The starting design was a nanobody that sat across a strand and a helix of an Arm DNA-binding domain-containing protein from Campylobacter sp. All structures here were predicted, and every binding outcome was inferred from them, with nothing measured.

Target: MQVKQAKPKEKEYLLGDGGNLFVRIRPNGSKYFEVIVRINSKKRRIFLSDATIISLEQARKLCEKELIRLKGLPKGMEKQN

Starting design: QVQLQESGGGLVQAGGSLRLSCAAAGRSFSDLVMGWFRQAPGKEREFVGTMYVPYGITYYADSVKGRFIISRDNAKNTVYLQMNSLKPEDTAVYYCAARFRIFTGGEESNYWGQGTQVTVSS

With each chain numbered sequentially, binder CDR3 residues Arg101 and Phe103 made backbone hydrogen bonds to the target strand at Phe47 and Arg45, respectively. Binder Val33 and Arg99 packed against target Phe47, while CDR2 lay along the target helix from Gln58 to Arg69.

The first design carried Phe103Tyr, at a ring that rested on target Arg45. Our model estimated that it left binding about the same, so it was not kept. Tyrosine added a hydrogen bond to target Glu34 and packing against Glu34, Ile46 and Phe47, without evident benefit.

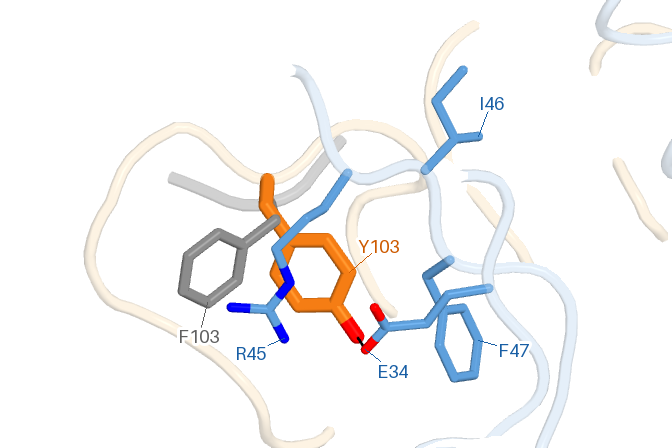
Phe103Tyr, with the old side chain in gray, the new one in orange, and target Glu34, Arg45, Ile46 and Phe47 in blue. Throughout, dashed lines are the polar contacts of just the one model drawn; a bond that most other predictions lack is treated as absent in the text.

Tyr52Ser and Phe103Asp together replaced one ring lying against target Leu48 and Leu62 and another against Arg45. The pair was predicted to make binding far weaker. The binder could not be placed reliably, so neither substitution could be singled out.

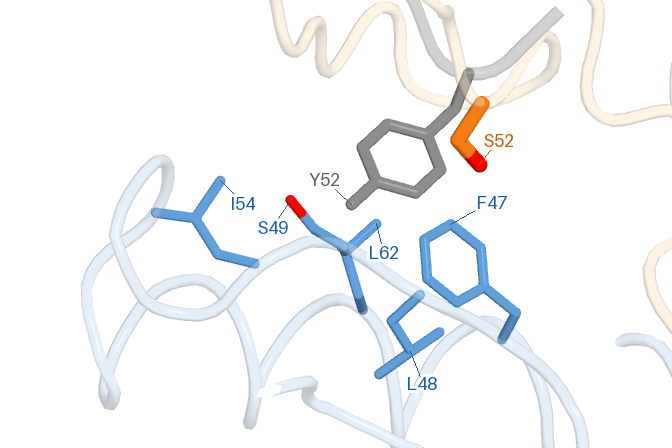
Tyr52Ser beside target Phe47, Leu48, Ile54 and Leu62.

Pro54Ile changed a CDR2 residue with no consistent target contact. The modelled complex was likely tighter than with the starting design, and this became the best design so far. Isoleucine reached target Arg69, probably adding nonpolar contact along that side chain's hydrocarbon stem.

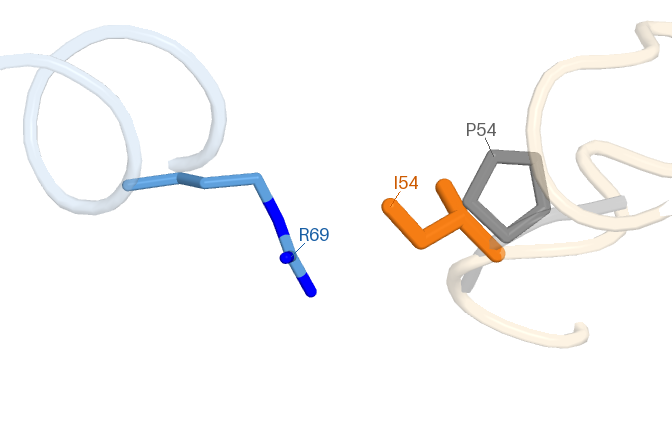
Pro54Ile beside target Arg69.

Val33Ile was then combined with Phe103Tyr. The CDR1 valine now only grazed target Phe47, and the phenylalanine lay against target Arg45, Ile46 and Phe47. With both introduced, predicted affinity rose, and both were carried forward. Ile33 packed against target Phe47, and Tyr103 added a hydrogen bond to target Glu34. Since Phe103Tyr alone had been neutral, the larger residue at 33 was the likelier contributor.

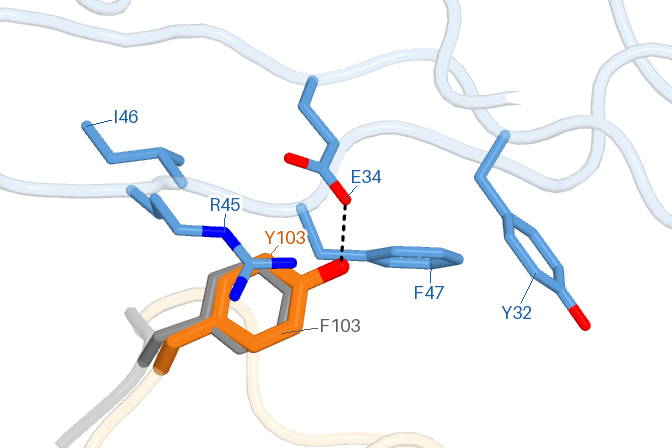
Phe103Tyr among target Tyr32, Glu34, Arg45, Ile46 and Phe47.

Ile57Thr altered a side chain resting on target Lys65. Its computed effect on binding was roughly neutral, and isoleucine stayed. Threonine hardly reached the lysine, suggesting that this contact contributed little.

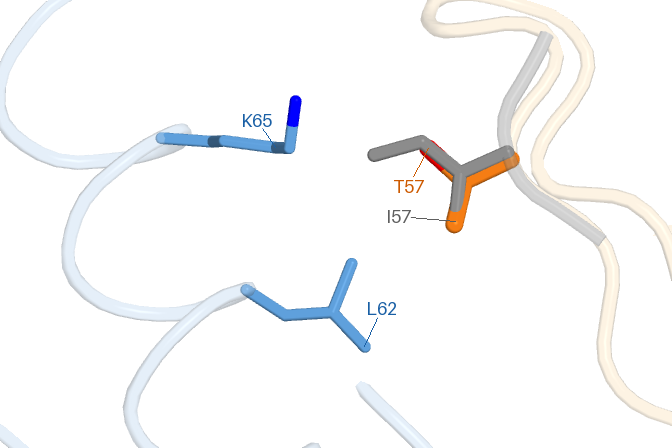
Ile57Thr beside target Leu62 and Lys65.

Ile33Ala shortened a side chain that pressed on target Phe47. Relative to the best design so far, it seemed in the model to strongly disfavor complex formation. Alanine made no lasting contact, probably leaving the target ring less covered. Binder Glu108 also came near the like charge of target Glu34.

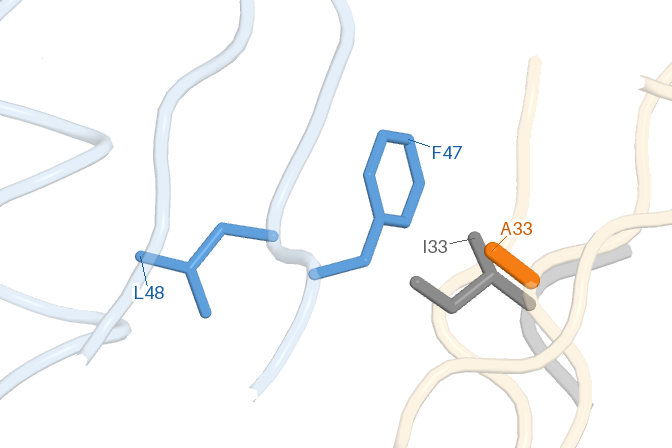
Ile33Ala beside target Phe47 and Leu48.

Tyr52Ala replaced a residue that contacted target Leu48 and Leu62 and hydrogen-bonded to the Leu48 backbone. Our model estimated that it diminished binding. Alanine only brushed target Phe47 and Leu48, and the binder shifted, with its Tyr55 moving onto the two leucines as if to fill the vacancy. Binder Ile54 lost target Arg69, and binder Ile57 replaced framework Phe47 against target Ile53.

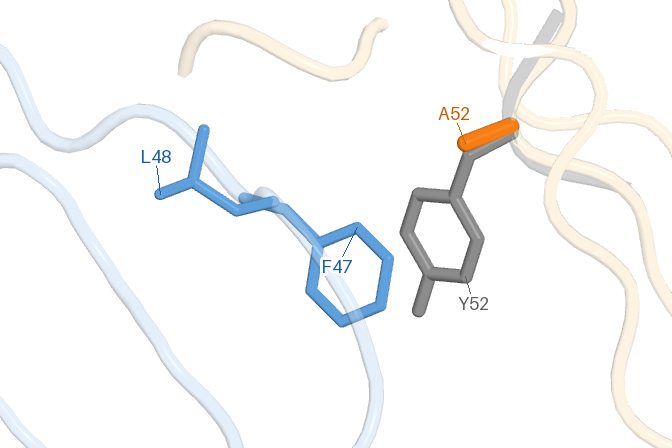
Tyr52Ala near target Phe47 and Leu48, with the old binder laid onto the new pose.

Tyr55Lys and Tyr59Phe came together. Tyr55 had lain against target Lys65 and Glu66, hydrogen-bonding to the latter, while Tyr59 covered target Ile54, Gln58 and Leu62. The pair made predicted binding much weaker. Phe59 kept the same partners, but Lys55 lost the hydrogen bond and only skimmed target Lys65 and Arg69. That suggested a poor fit for lysine between positive neighbors, though neither substitution was tried alone.

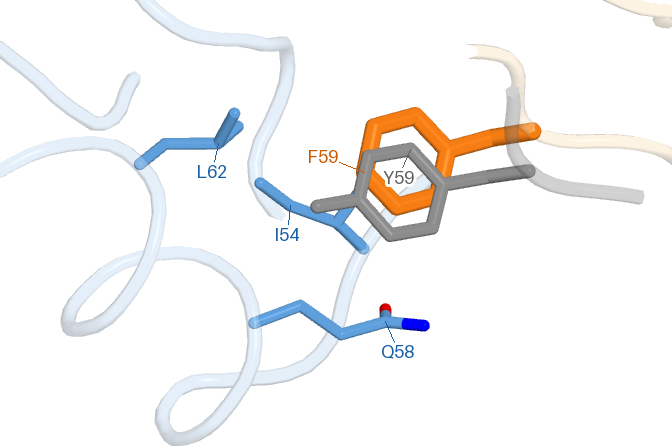
Tyr59Phe against target Ile54, Gln58 and Leu62.

Tyr52His changed the ring that met target Leu48 and Leu62. The resulting complex was predicted to be tighter, and it became the best design so far. Histidine kept both leucine contacts and the hydrogen bond to the Leu48 backbone. A smaller ring may have fitted more comfortably, but the contacts did not explain the gain.

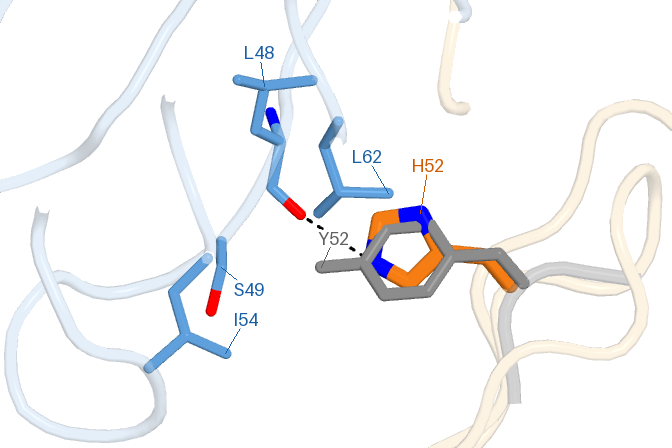
Tyr52His among target Leu48, Ser49, Ile54 and Leu62.

Tyr103Phe reverted a residue that by now touched only target Arg45, through packing and a backbone hydrogen bond. With it introduced, computed affinity held about steady, and tyrosine stayed. Phenylalanine kept those interactions and also met target Ile46 and Phe47, so the hydroxyl again appeared dispensable.

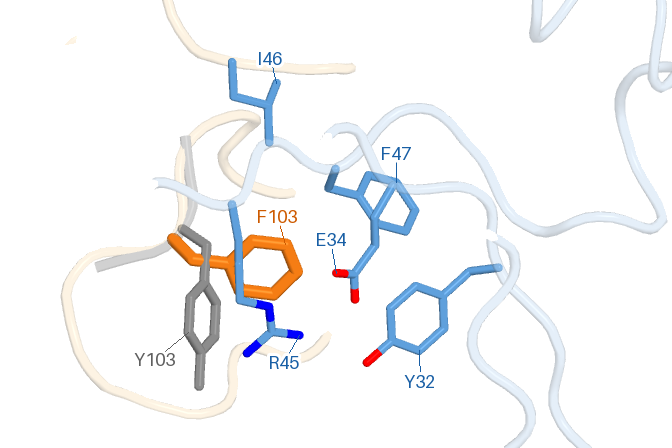
Tyr103Phe among target Tyr32, Glu34, Arg45, Ile46 and Phe47.

Arg99Met exchanged a CDR3 side chain lying against target Phe47. Its predicted effect on binding was negative. Methionine still met the ring, but binder Arg101 lost its packing against target Glu66. Arg99 may have supported the loop's shape or offered a cation–π interaction that methionine could not.

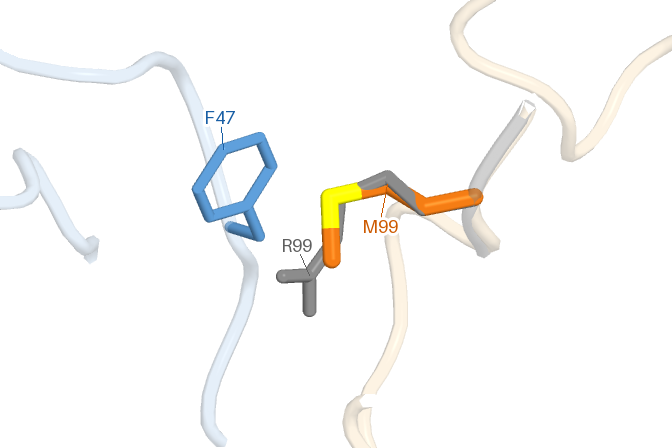
Arg99Met beside target Phe47.

Arg99Ala put a methyl group at the same contact with target Phe47. In the model, it seemed to disfavor complex formation relative to the best design so far. Alanine also touched the ring, and binder Arg101 again lost its packing on target Glu66. Contact alone apparently could not replace arginine.

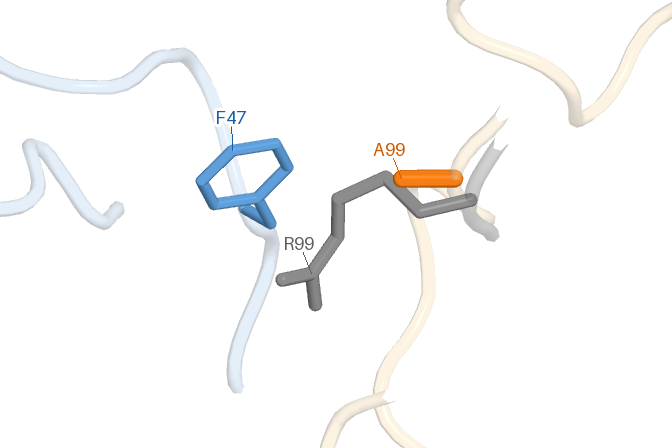
Arg99Ala beside target Phe47.

Ile33Thr changed the CDR1 partner of target Phe47. Our model estimated that it reduced binding. The smaller, more polar threonine scarcely met the ring, consistent with a need for nonpolar bulk here.

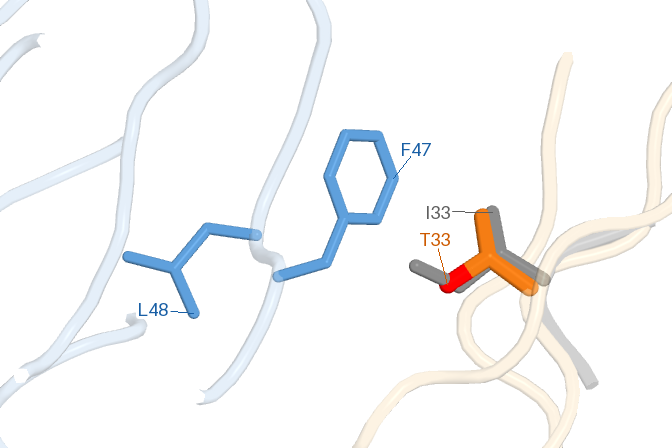
Ile33Thr beside target Phe47 and Leu48.

Tyr59Ser replaced the ring spanning target Ile54, Gln58 and Leu62. It was predicted to make binding weaker. Serine only grazed the first two, probably being too short to cover this largely nonpolar patch. Binder Ile57 picked up target Leu62, but His52 and Arg101 lost packing against target Leu48 and Glu66, respectively.

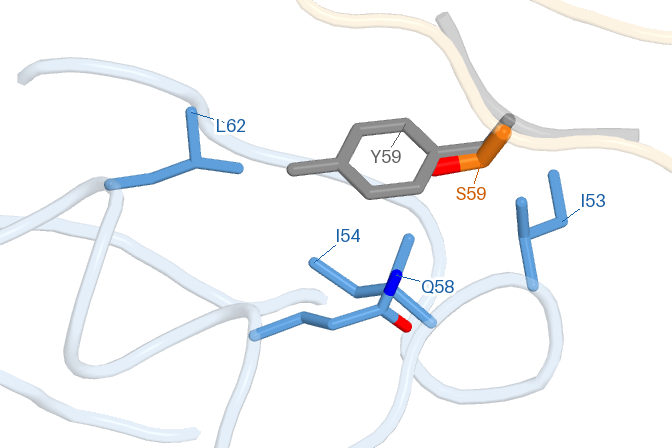
Tyr59Ser near target Ile53, Ile54, Gln58 and Leu62.

Tyr55Leu exchanged the residue that rested on target Lys65 and Glu66 and hydrogen-bonded to the glutamate. The modelled complex was likely far looser than with the best design so far. Leucine retained only packing on Glu66, suggesting that tyrosine's reach and hydroxyl mattered.

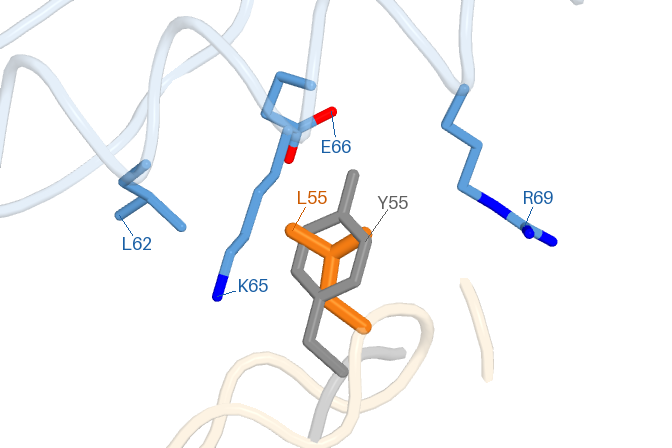
Tyr55Leu among target Leu62, Lys65, Glu66 and Arg69.

Tyr103Gln put a flexible amide where the ring had met target Arg45. With it introduced, expected affinity was essentially unchanged, and it was not kept. Glutamine preserved the backbone hydrogen bond and lay against target Arg45 and Phe47, so an aromatic ring seemed unnecessary.

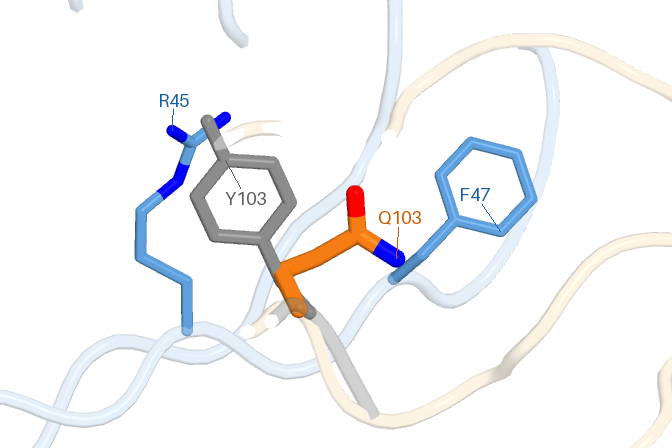
Tyr103Gln beside target Arg45 and Phe47.

Tyr59Gly removed the side chain over target Ile54, Gln58 and Leu62. Its computed effect on binding was strongly negative. Glycine made no stable contact, although binder Ile57 again reached target Leu62. Complete loss of the side chain, perhaps with added backbone flexibility, could explain a larger penalty than serine's.

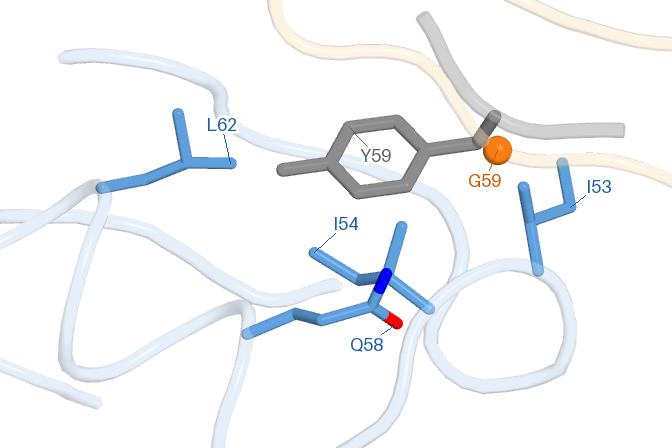
Tyr59Gly near target Ile53, Ile54, Gln58 and Leu62.

Tyr55Arg placed a positive charge where tyrosine had engaged target Lys65 and Glu66. Relative to the best design so far, it was predicted to strongly disfavor complex formation. No dependable pose emerged, so repulsion from target Lys65 and Arg69 remained only a plausible explanation.

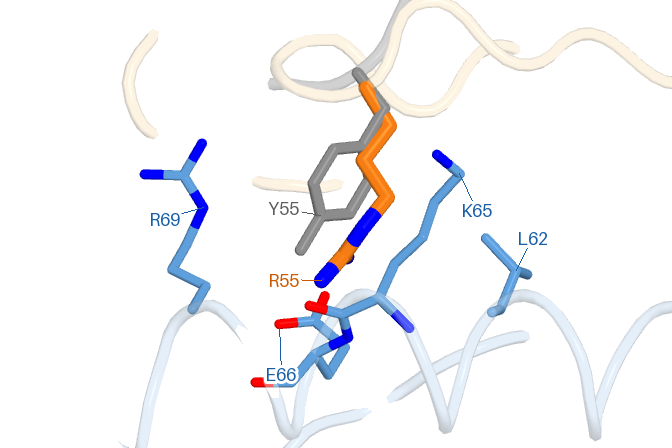
Tyr55Arg near target Leu62, Lys65, Glu66 and Arg69, with the variant laid onto the earlier design's pose.

Arg99Gly and Ile102Asn changed two CDR3 residues, one packed against target Phe47 and one lightly touching target Arg45. Our model estimated that the pair greatly diminished binding. The binder's placement was too uncertain to read contacts from. Losing Arg99 had been costly before, but the share due to each substitution was unknown.

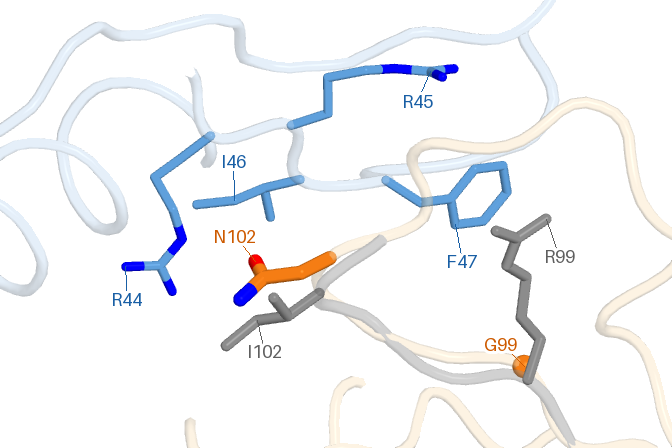
Arg99Gly and Ile102Asn near target Arg44, Arg45, Ile46 and Phe47, with the variant laid onto the earlier design's pose.

The best design overall carried Val33Ile, Tyr52His, Pro54Ile and Phe103Tyr. It was predicted to bind far better than the starting design, with a confidently modelled interface.

Final design: QVQLQESGGGLVQAGGSLRLSCAAAGRSFSDLIMGWFRQAPGKEREFVGTMHVIYGITYYADSVKGRFIISRDNAKNTVYLQMNSLKPEDTAVYYCAARFRIYTGGEESNYWGQGTQVTVSS

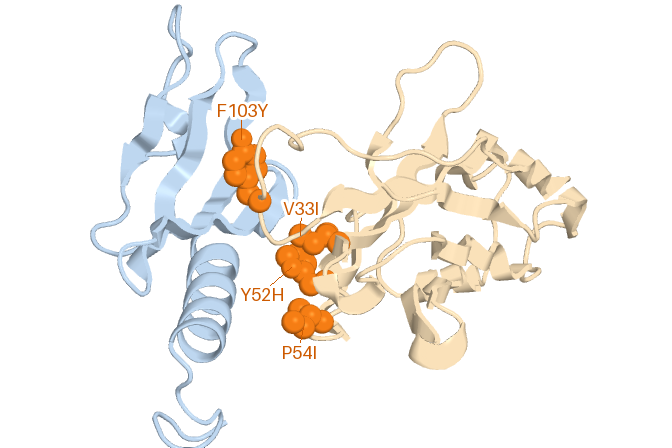
The whole final complex, with the target in pale blue, the binder in pale orange and side chains that differ from the start as orange spheres.

Along the target strand, the predictions favored covering target Phe47 with a bulky aliphatic residue at binder position 33 and arginine at 99. The best design also retained backbone pairing through 101 and 103, and salt bridges from binder Arg101 to target Glu66 and from binder Glu108 to target Arg45.

Toward the helix, they favored a hydrogen-bonding ring at binder position 52, histidine over tyrosine, along with isoleucine at 54 against target Arg69, tyrosine at 55 bonded to target Glu66, and a large ring such as tyrosine at 59. Position 103 tolerated phenylalanine, tyrosine or glutamine, and 57 tolerated threonine. The predictions argued against small side chains at 33, 52 and 59, leucine or a positive charge at 55, and replacing Arg99.